Mutating an antibody Fv against an Asgard Roadblock/LAMTOR2 protein

The target is a Roadblock/LAMTOR2 domain-containing protein from the Asgard group, possibly just one domain of it: MNNESINVTAEKLLQELMEKAGASDIVLTTEEGLPCCSVHEHKGSINVEGTAAMLIDTIRSISSLLALQSIDSQDNFRHMNIRTEQGSLLICRSDHFTMALKFKGQKARRAGLATQSAKRYLDEIEELFRIFF

The starting Fv, numbered sequentially along each chain: VH: EVQLVQSGRGLVRPGGSLRLSCAASGFSFSVYPMSWVRQGPGMGLEWVSTIDDDGDETYYVDSVKGRFTISRDNSKDTLFLHMTSLRAEDTAVYYCAKLLVGPQGEALATSWGQGTLVTVSS VL: DIVMTQSPSTLSASVGDRVTITCRASQSIGNTLAWYQQKPGKAPKLLMYKASSLYTGVPSRFSGSGSGTEFTLTISSLQTDDFATYYCQKSNIDTTTFGPGTKVEIK

Predicted complex (target, then binder):
Amino acid sequence: MNNESINVTAEKLLQELMEKAGASDIVLTTEEGLPCCSVHEHKGSINVEGTAAMLIDTIRSISSLLALQSIDSQDNFRHMNIRTEQGSLLICRSDHFTMALKFKGQKARRAGLATQSAKRYLDEIEELFRIFF
Amino acid sequence: EVQLVQSGRGLVRPGGSLRLSCAASGFSFSVYPMSWVRQGPGMGLEWVSTIDDDGDETYYVDSVKGRFTISRDNSKDTLFLHMTSLRAEDTAVYYCAKLLVGPQGEALATSWGQGTLVTVSS
Amino acid sequence: DIVMTQSPSTLSASVGDRVTITCRASQSIGNTLAWYQQKPGKAPKLLMYKASSLYTGVPSRFSGSGSGTEFTLTISSLQTDDFATYYCQKSNIDTTTFGPGTKVEIK
Repeated sequence: MNNESINVTAEKLLQELMEKAGASDIVLTTEEGLPCCSVHEHKGSINVEGTAAMLIDTIRSISSLLALQSIDSQDNFRHMNIRTEQGSLLICRSDHFTMALKFKGQKARRAGLATQSAKRYLDEIEELFRIFF
Repeated sequence: EVQLVQSGRGLVRPGGSLRLSCAASGFSFSVYPMSWVRQGPGMGLEWVSTIDDDGDETYYVDSVKGRFTISRDNSKDTLFLHMTSLRAEDTAVYYCAKLLVGPQGEALATSWGQGTLVTVSS
Repeated sequence: DIVMTQSPSTLSASVGDRVTITCRASQSIGNTLAWYQQKPGKAPKLLMYKASSLYTGVPSRFSGSGSGTEFTLTISSLQTDDFATYYCQKSNIDTTTFGPGTKVEIK
């Protein structure tokens, strides 16, 4: 089986989302923490493999926090917008994927507005995966 | 929600021309190949034409080659079929369809427009 | 070019019947076969892909089988919503061929 055309389609979807939403970087990872693909304004600006691995740790930590609040430990976040001093990180989840979108400068103030678009692009990626993998 | 909204019916004499349009919404139009499929009165489905995502590659059934031109405007999320030298046998309902294409080139029409009736009659 | 045929061309059945539709390809297409359902006056809709995989939202009473040159679509217990015409399709981006269709009618 040749995955090359599916990866190219996923990268094209991420590139379109990056431009539309004003993100500087997008990383798409599996639920196991392996990066599927990524797009960037500047090559090498972030650690893609490290981001993917830490997203799994984040999911696990949120599950633990929810359990401490007497919320079902099988529940977890659908999206998170993390505002930092230098930017924002928007994290959106689907059934099989987690997407992290990085925003810098003035665009960080509007990162939350990208949530619905990111979820739509995740739905398109999920359909590709379900049908062909 | 994925929507493909097609232009209204066309009536044209033999030898005439007509341009069909298909306006897309609810998905990343520029990422997916698109097709036209037609169905004559009481007939089955017949593939007509396919265009790739950026419009660089086009494909046609032999009966329409040289007469029909498929095109797209990705800035307006719109697919077109320009038909010329129309014949009575081109009378059909024309559907546009969004294709999902796999790694081995398998193509699935996952969403369809409502259809446009084209009648070629004297 | 690959020729697709379907049998029967028309099938009369009652609600609750088990219905089987056959599609044949003139040469092997592996499992690259899709099924579409079309009701009168409506656009077709994707029913199955890869010969045996159900598309999203399709009821489990539909099933498909086959590979190579012979494929079947089965409706295990026909419902009123299932009276329609069914098309098989050998699907590839550069060439696409539909079968001639099988009309499933109320008996």

All structures here are predicted, and each verdict on binding is computed from those models rather than measured.

Trial 1 makes heavy-chain Y32R, which is expected to reduce affinity. This CDR-H1 tyrosine hydrogen-bonds to target E124, whereas the arginine forms a salt bridge with E127, already the partner of heavy-chain K98. Heavy-chain V101 picks up target M1, but S28 loses a hydrogen bond to E124, L100 leaves F132 and P103 leaves N2. The new charge pair apparently doesn't pay for those losses, and the starting design remains the reference.

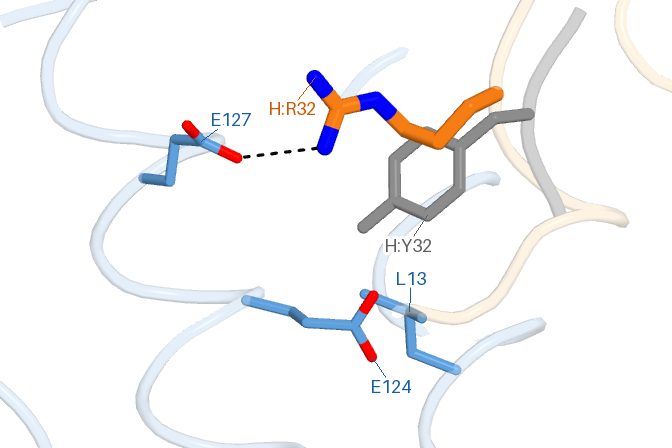
Heavy-chain Y32R near target L13, E124 and E127, with the old side chain gray, the new one orange and target residues blue. Dashes in these pictures mark polar contacts in a single prediction; some don't hold up in repeat predictions, and the text doesn't count them.

Trial 2 combines heavy-chain G102E + light-chain Y49N, and the modelled interaction gets much weaker. In the reference, G102 in CDR-H3 grazes target S5 and F132, while the framework residue Y49 rests against I131. The variant has no reliable pose. Polar side chains may suit this greasy patch poorly, but either mutation could be responsible.

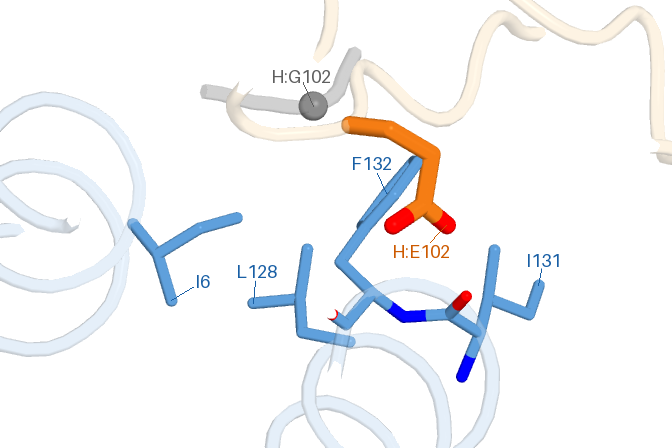
Heavy-chain G102E, laid onto the reference pose, with target I6, L128, I131 and F132.

In trial 3, heavy-chain G102L + light-chain K50M is predicted to be very damaging. Again the complex can't be modelled with confidence. Methionine cannot replace the hydrogen bond from K50 in CDR-L2 to the backbone of target I131, and leucine adds bulk where glycine allowed a flexible loop. The trial can't separate these possible causes.

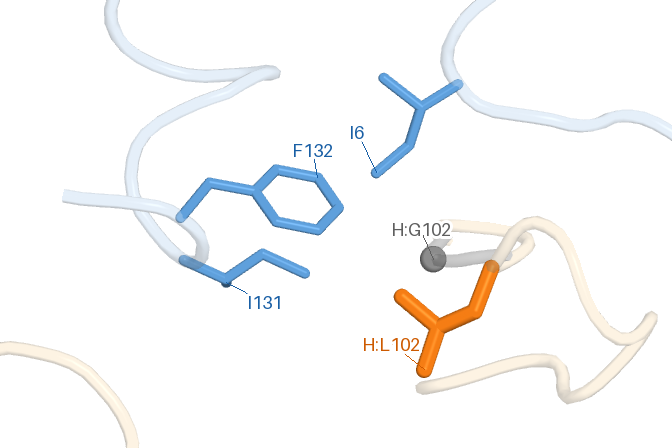
Heavy-chain G102L beside target I6, I131 and F132.

Trial 4 brings in heavy-chain E57K + P103N and is expected to enhance affinity. The CDR-H3 proline lay against target N2, I6 and F132. Asparagine contacts N3 and I6 and hydrogen-bonds to the backbone of S5 and I6, which a proline side chain cannot do. Heavy-chain L108 also gains F132, while L100 loses L128. Position 57 in CDR-H2 has no lasting contact with either side chain, so N103 is the likelier contributor, though it isn't tested alone. Both mutations enter the reference.

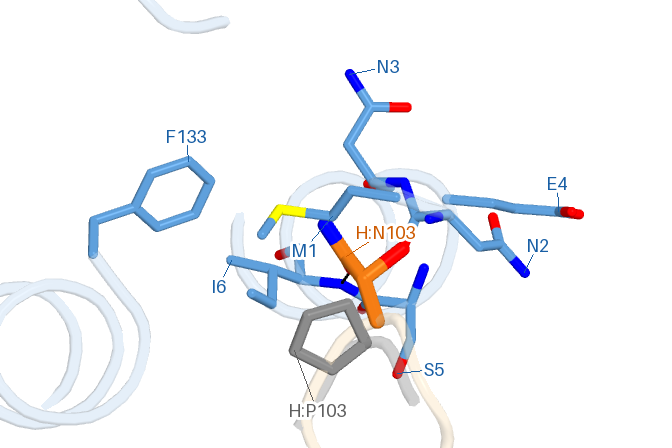
Heavy-chain P103N with target residues M1 through I6 and F133.

With heavy-chain F27N + light-chain Y55F, trial 5 is expected to give a weaker binder. F27 in CDR-H1 only skimmed target R120 and E124. The asparagine settles against Y121, and neighbouring S28 loses its backbone hydrogen bond to E124. In CDR-L2, F55 keeps the contact with I131 but lacks the hydroxyl that bonded to E127. Either missing bond could explain the decline.

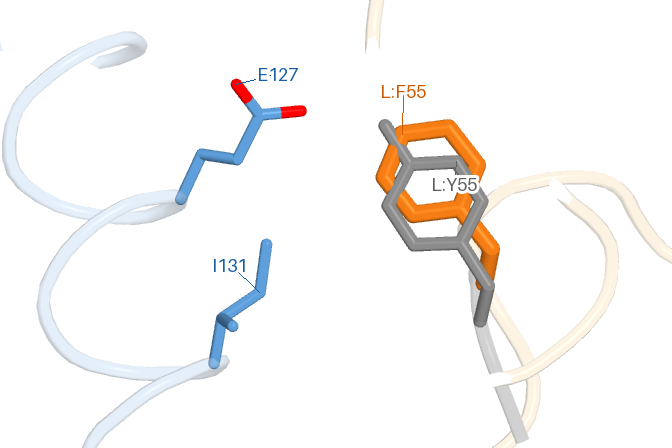
Light-chain Y55F next to target E127 and I131.

Trial 6 is light-chain Y49V alone, and it is predicted to be advantageous. Valine still touches target I131, and heavy-chain L100 and L108 both gain packing on that residue, although light-chain K50 gives up its hydrogen bond to the I131 backbone. A smaller hydrophobic side chain may let the two chains close around the isoleucine more snugly. V49 joins the reference.

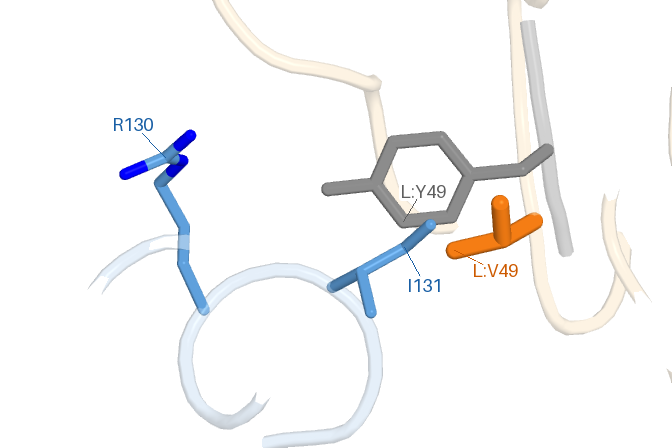
Light-chain Y49V with target R130 and I131.

Heavy-chain L100I, in trial 7, is expected to hurt binding. The CDR-H3 leucine covers target E127, I131 and F132, whereas isoleucine reaches E127 and L128. Heavy-chain E106 and L108 also lose F132, and Y32 loses its packing on E124. The two side chains are isomers, so shape is the probable issue: branching nearer the backbone seems to fit this patch less well.

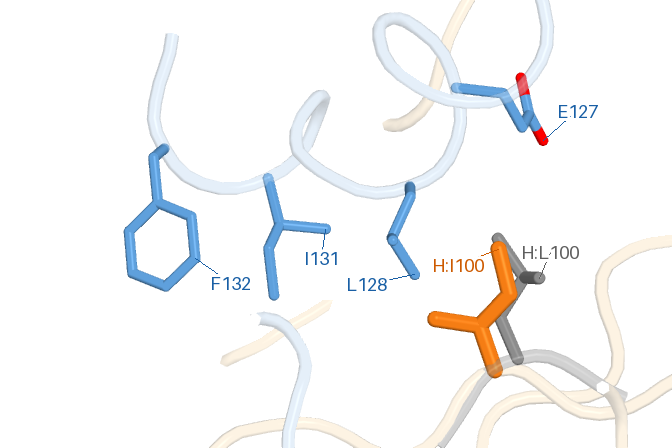
Heavy-chain L100I among target E127, L128, I131 and F132.

Trial 8 pairs heavy-chain Y32R + G102M, and predicted affinity falls sharply. Arginine again trades target E124 for a salt bridge with E127. Methionine lies against I6 and I131, but the pose shifts and heavy-chain L100 loses E127, I131 and F132. The new contacts seem to come at the expense of a central one. Every replacement of G102 so far has fared badly, though always alongside another mutation.

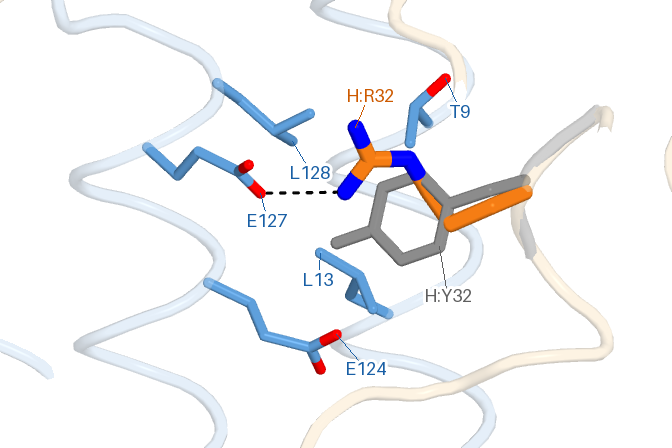
Heavy-chain Y32R with target T9, L13, E124, E127 and L128.

For trial 9, heavy-chain Y32H + E106K, the modelled interaction becomes far weaker. Histidine preserves the hydrogen bond to target E124, without the tyrosine's packing. E106 in CDR-H3 rested on F132, and lysine finds no stable partner. Heavy-chain L108 also loses I131, and light-chain K50 loses the bond it makes to the F132 backbone in the reference. The charge reversal may unsettle this cluster, but its effect isn't isolated.

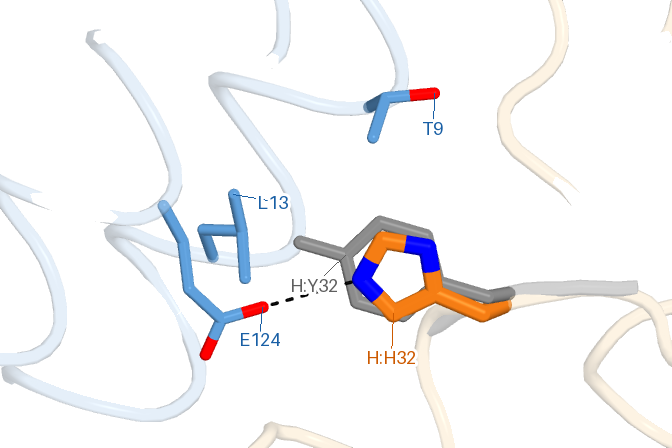
Heavy-chain Y32H near target T9, L13 and E124.

Trial 10 tests heavy-chain N103G + light-chain T56A, which is expected to reduce affinity greatly. In the reference, N103 hydrogen-bonds to the backbone of target N3, S5 and I6 and nestles against N3, E4 and I6. T56 in CDR-L2 touches R130 and hydrogen-bonds to it. The mutations remove both polar side chains, at separate parts of the site, and no dependable pose emerges.

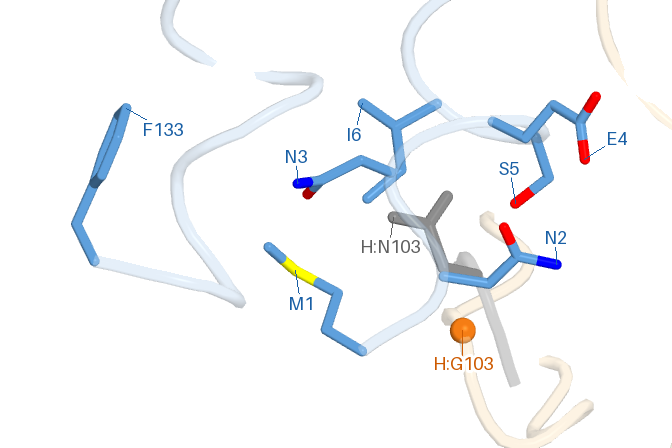
Heavy-chain N103G with target residues M1 through I6 and F133.

In trial 11, heavy-chain N103G + T110F is expected to be a much weaker binder. G103 merely brushes target S5. T110 in CDR-H3 lightly touched E127 and I131, and phenylalanine holds no consistent contact. Light-chain K50 picks up M1, but heavy-chain K98 loses its salt bridge to E127, and L100 loses E127 and F132. Two large drops sharing N103G suggest that the asparagine matters, although each includes a second mutation.

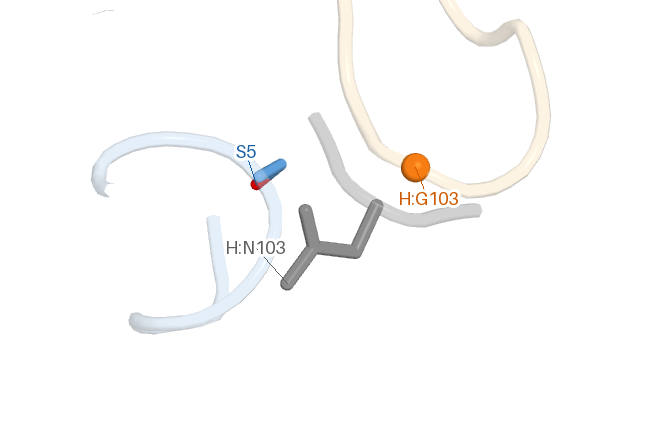
Heavy-chain N103G near target S5, with the reference binder laid onto the new pose.

Trial 12 introduces heavy-chain G26E + Y32L, and the modelled interaction gets stronger. Position 26 in CDR-H1 only grazes target R120 before and after, though glutamate offers a complementary charge. L32 gives up the tyrosine's hydrogen bond and packing with E124 and just reaches T9. Heavy-chain S30 loses its bond to E16, while L100 regains L128. These contacts don't readily explain the gain, and neither mutation can take sole credit. They do show that the bond from position 32 to E124 is dispensable here, so its loss is unlikely to be the whole story for Y32R. Both mutations are carried into the reference.

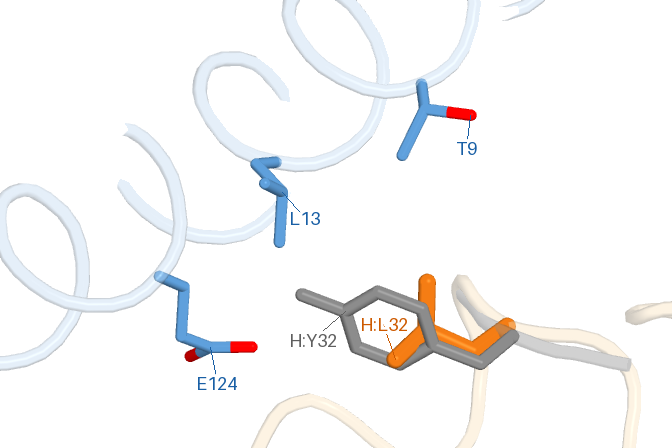
Heavy-chain Y32L with target T9, L13 and E124.

Trial 13, heavy-chain D54E, is predicted to be tolerated, with essentially no change. The CDR-H2 aspartate has no persistent contact, and the longer glutamate only just reaches target K12, which already pairs with heavy-chain D53. The position looks peripheral, and the reference keeps D54.

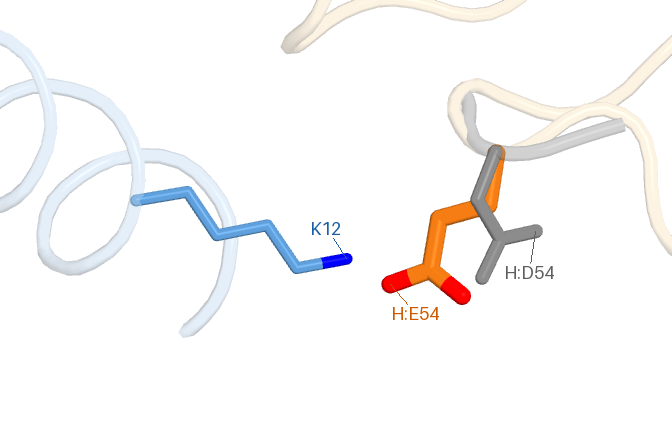
Heavy-chain D54E near target K12.

Trial 14 makes heavy-chain K98Q, which is expected to hurt binding severely. The lysine at the base of CDR-H3 forms a salt bridge with target E127, and with neutral glutamine there is no credible pose. As this is a lone mutation, it points clearly to K98, probably through its charge, though a role in shaping the loop is also possible.

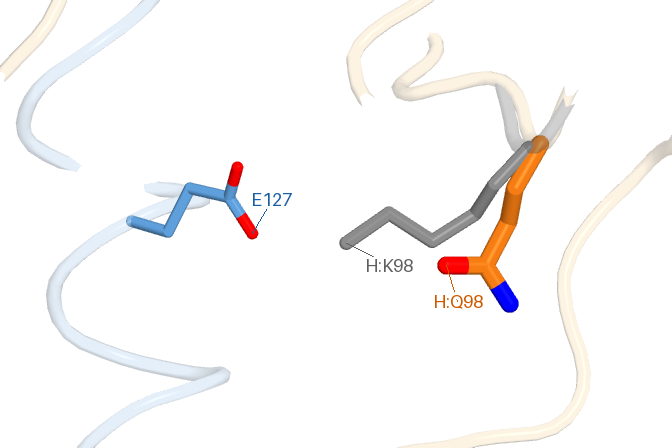
Heavy-chain K98Q, laid onto the reference pose, with target E127.

The best design overall comes from trial 12 and carries heavy-chain G26E + Y32L + E57K + P103N with light-chain Y49V. It is predicted to bind far better than the starting Fv, although its modelled interface is only moderately confident.

Its sequence: VH: EVQLVQSGRGLVRPGGSLRLSCAASEFSFSVLPMSWVRQGPGMGLEWVSTIDDDGDKTYYVDSVKGRFTISRDNSKDTLFLHMTSLRAEDTAVYYCAKLLVGNQGEALATSWGQGTLVTVSS VL: DIVMTQSPSTLSASVGDRVTITCRASQSIGNTLAWYQQKPGKAPKLLMVKASSLYTGVPSRFSGSGSGTEFTLTISSLQTDDFATYYCQKSNIDTTTFGPGTKVEIK

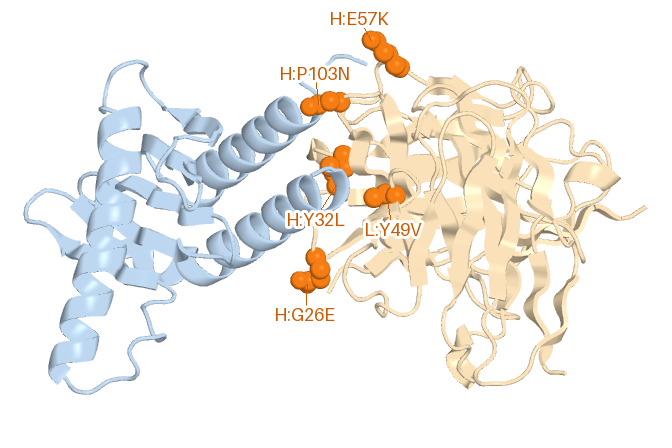
The final complex, with the target pale blue, the binder pale orange and side chains that differ from the start as orange spheres.

For this target, the predictions favor close hydrophobic packing around I131 and F132, with leucines at heavy-chain 100 and 108 and a compact valine at light-chain 49. Target E127 wants a lysine at heavy-chain 98 and probably the hydroxyl of light-chain Y55. The target's N-terminal backbone suits a small hydrogen-bonding side chain, asparagine, at heavy-chain 103. Supporting contacts come from heavy-chain S28 to E16 and E124, V31 to K12, L13 and E16, D53 to K12 and E106 to F132, and from light-chain K50 to F132 and T56 to R130.

The models argue against isoleucine at heavy-chain 100, glutamine at 98 and arginine at 32, where the best design has leucine. On evidence from paired mutations only, they also discourage enlarging heavy-chain G102, removing the N103 side chain or reversing the charge of E106. A new contact tends not to be worth having if it pulls heavy-chain L100 off its patch.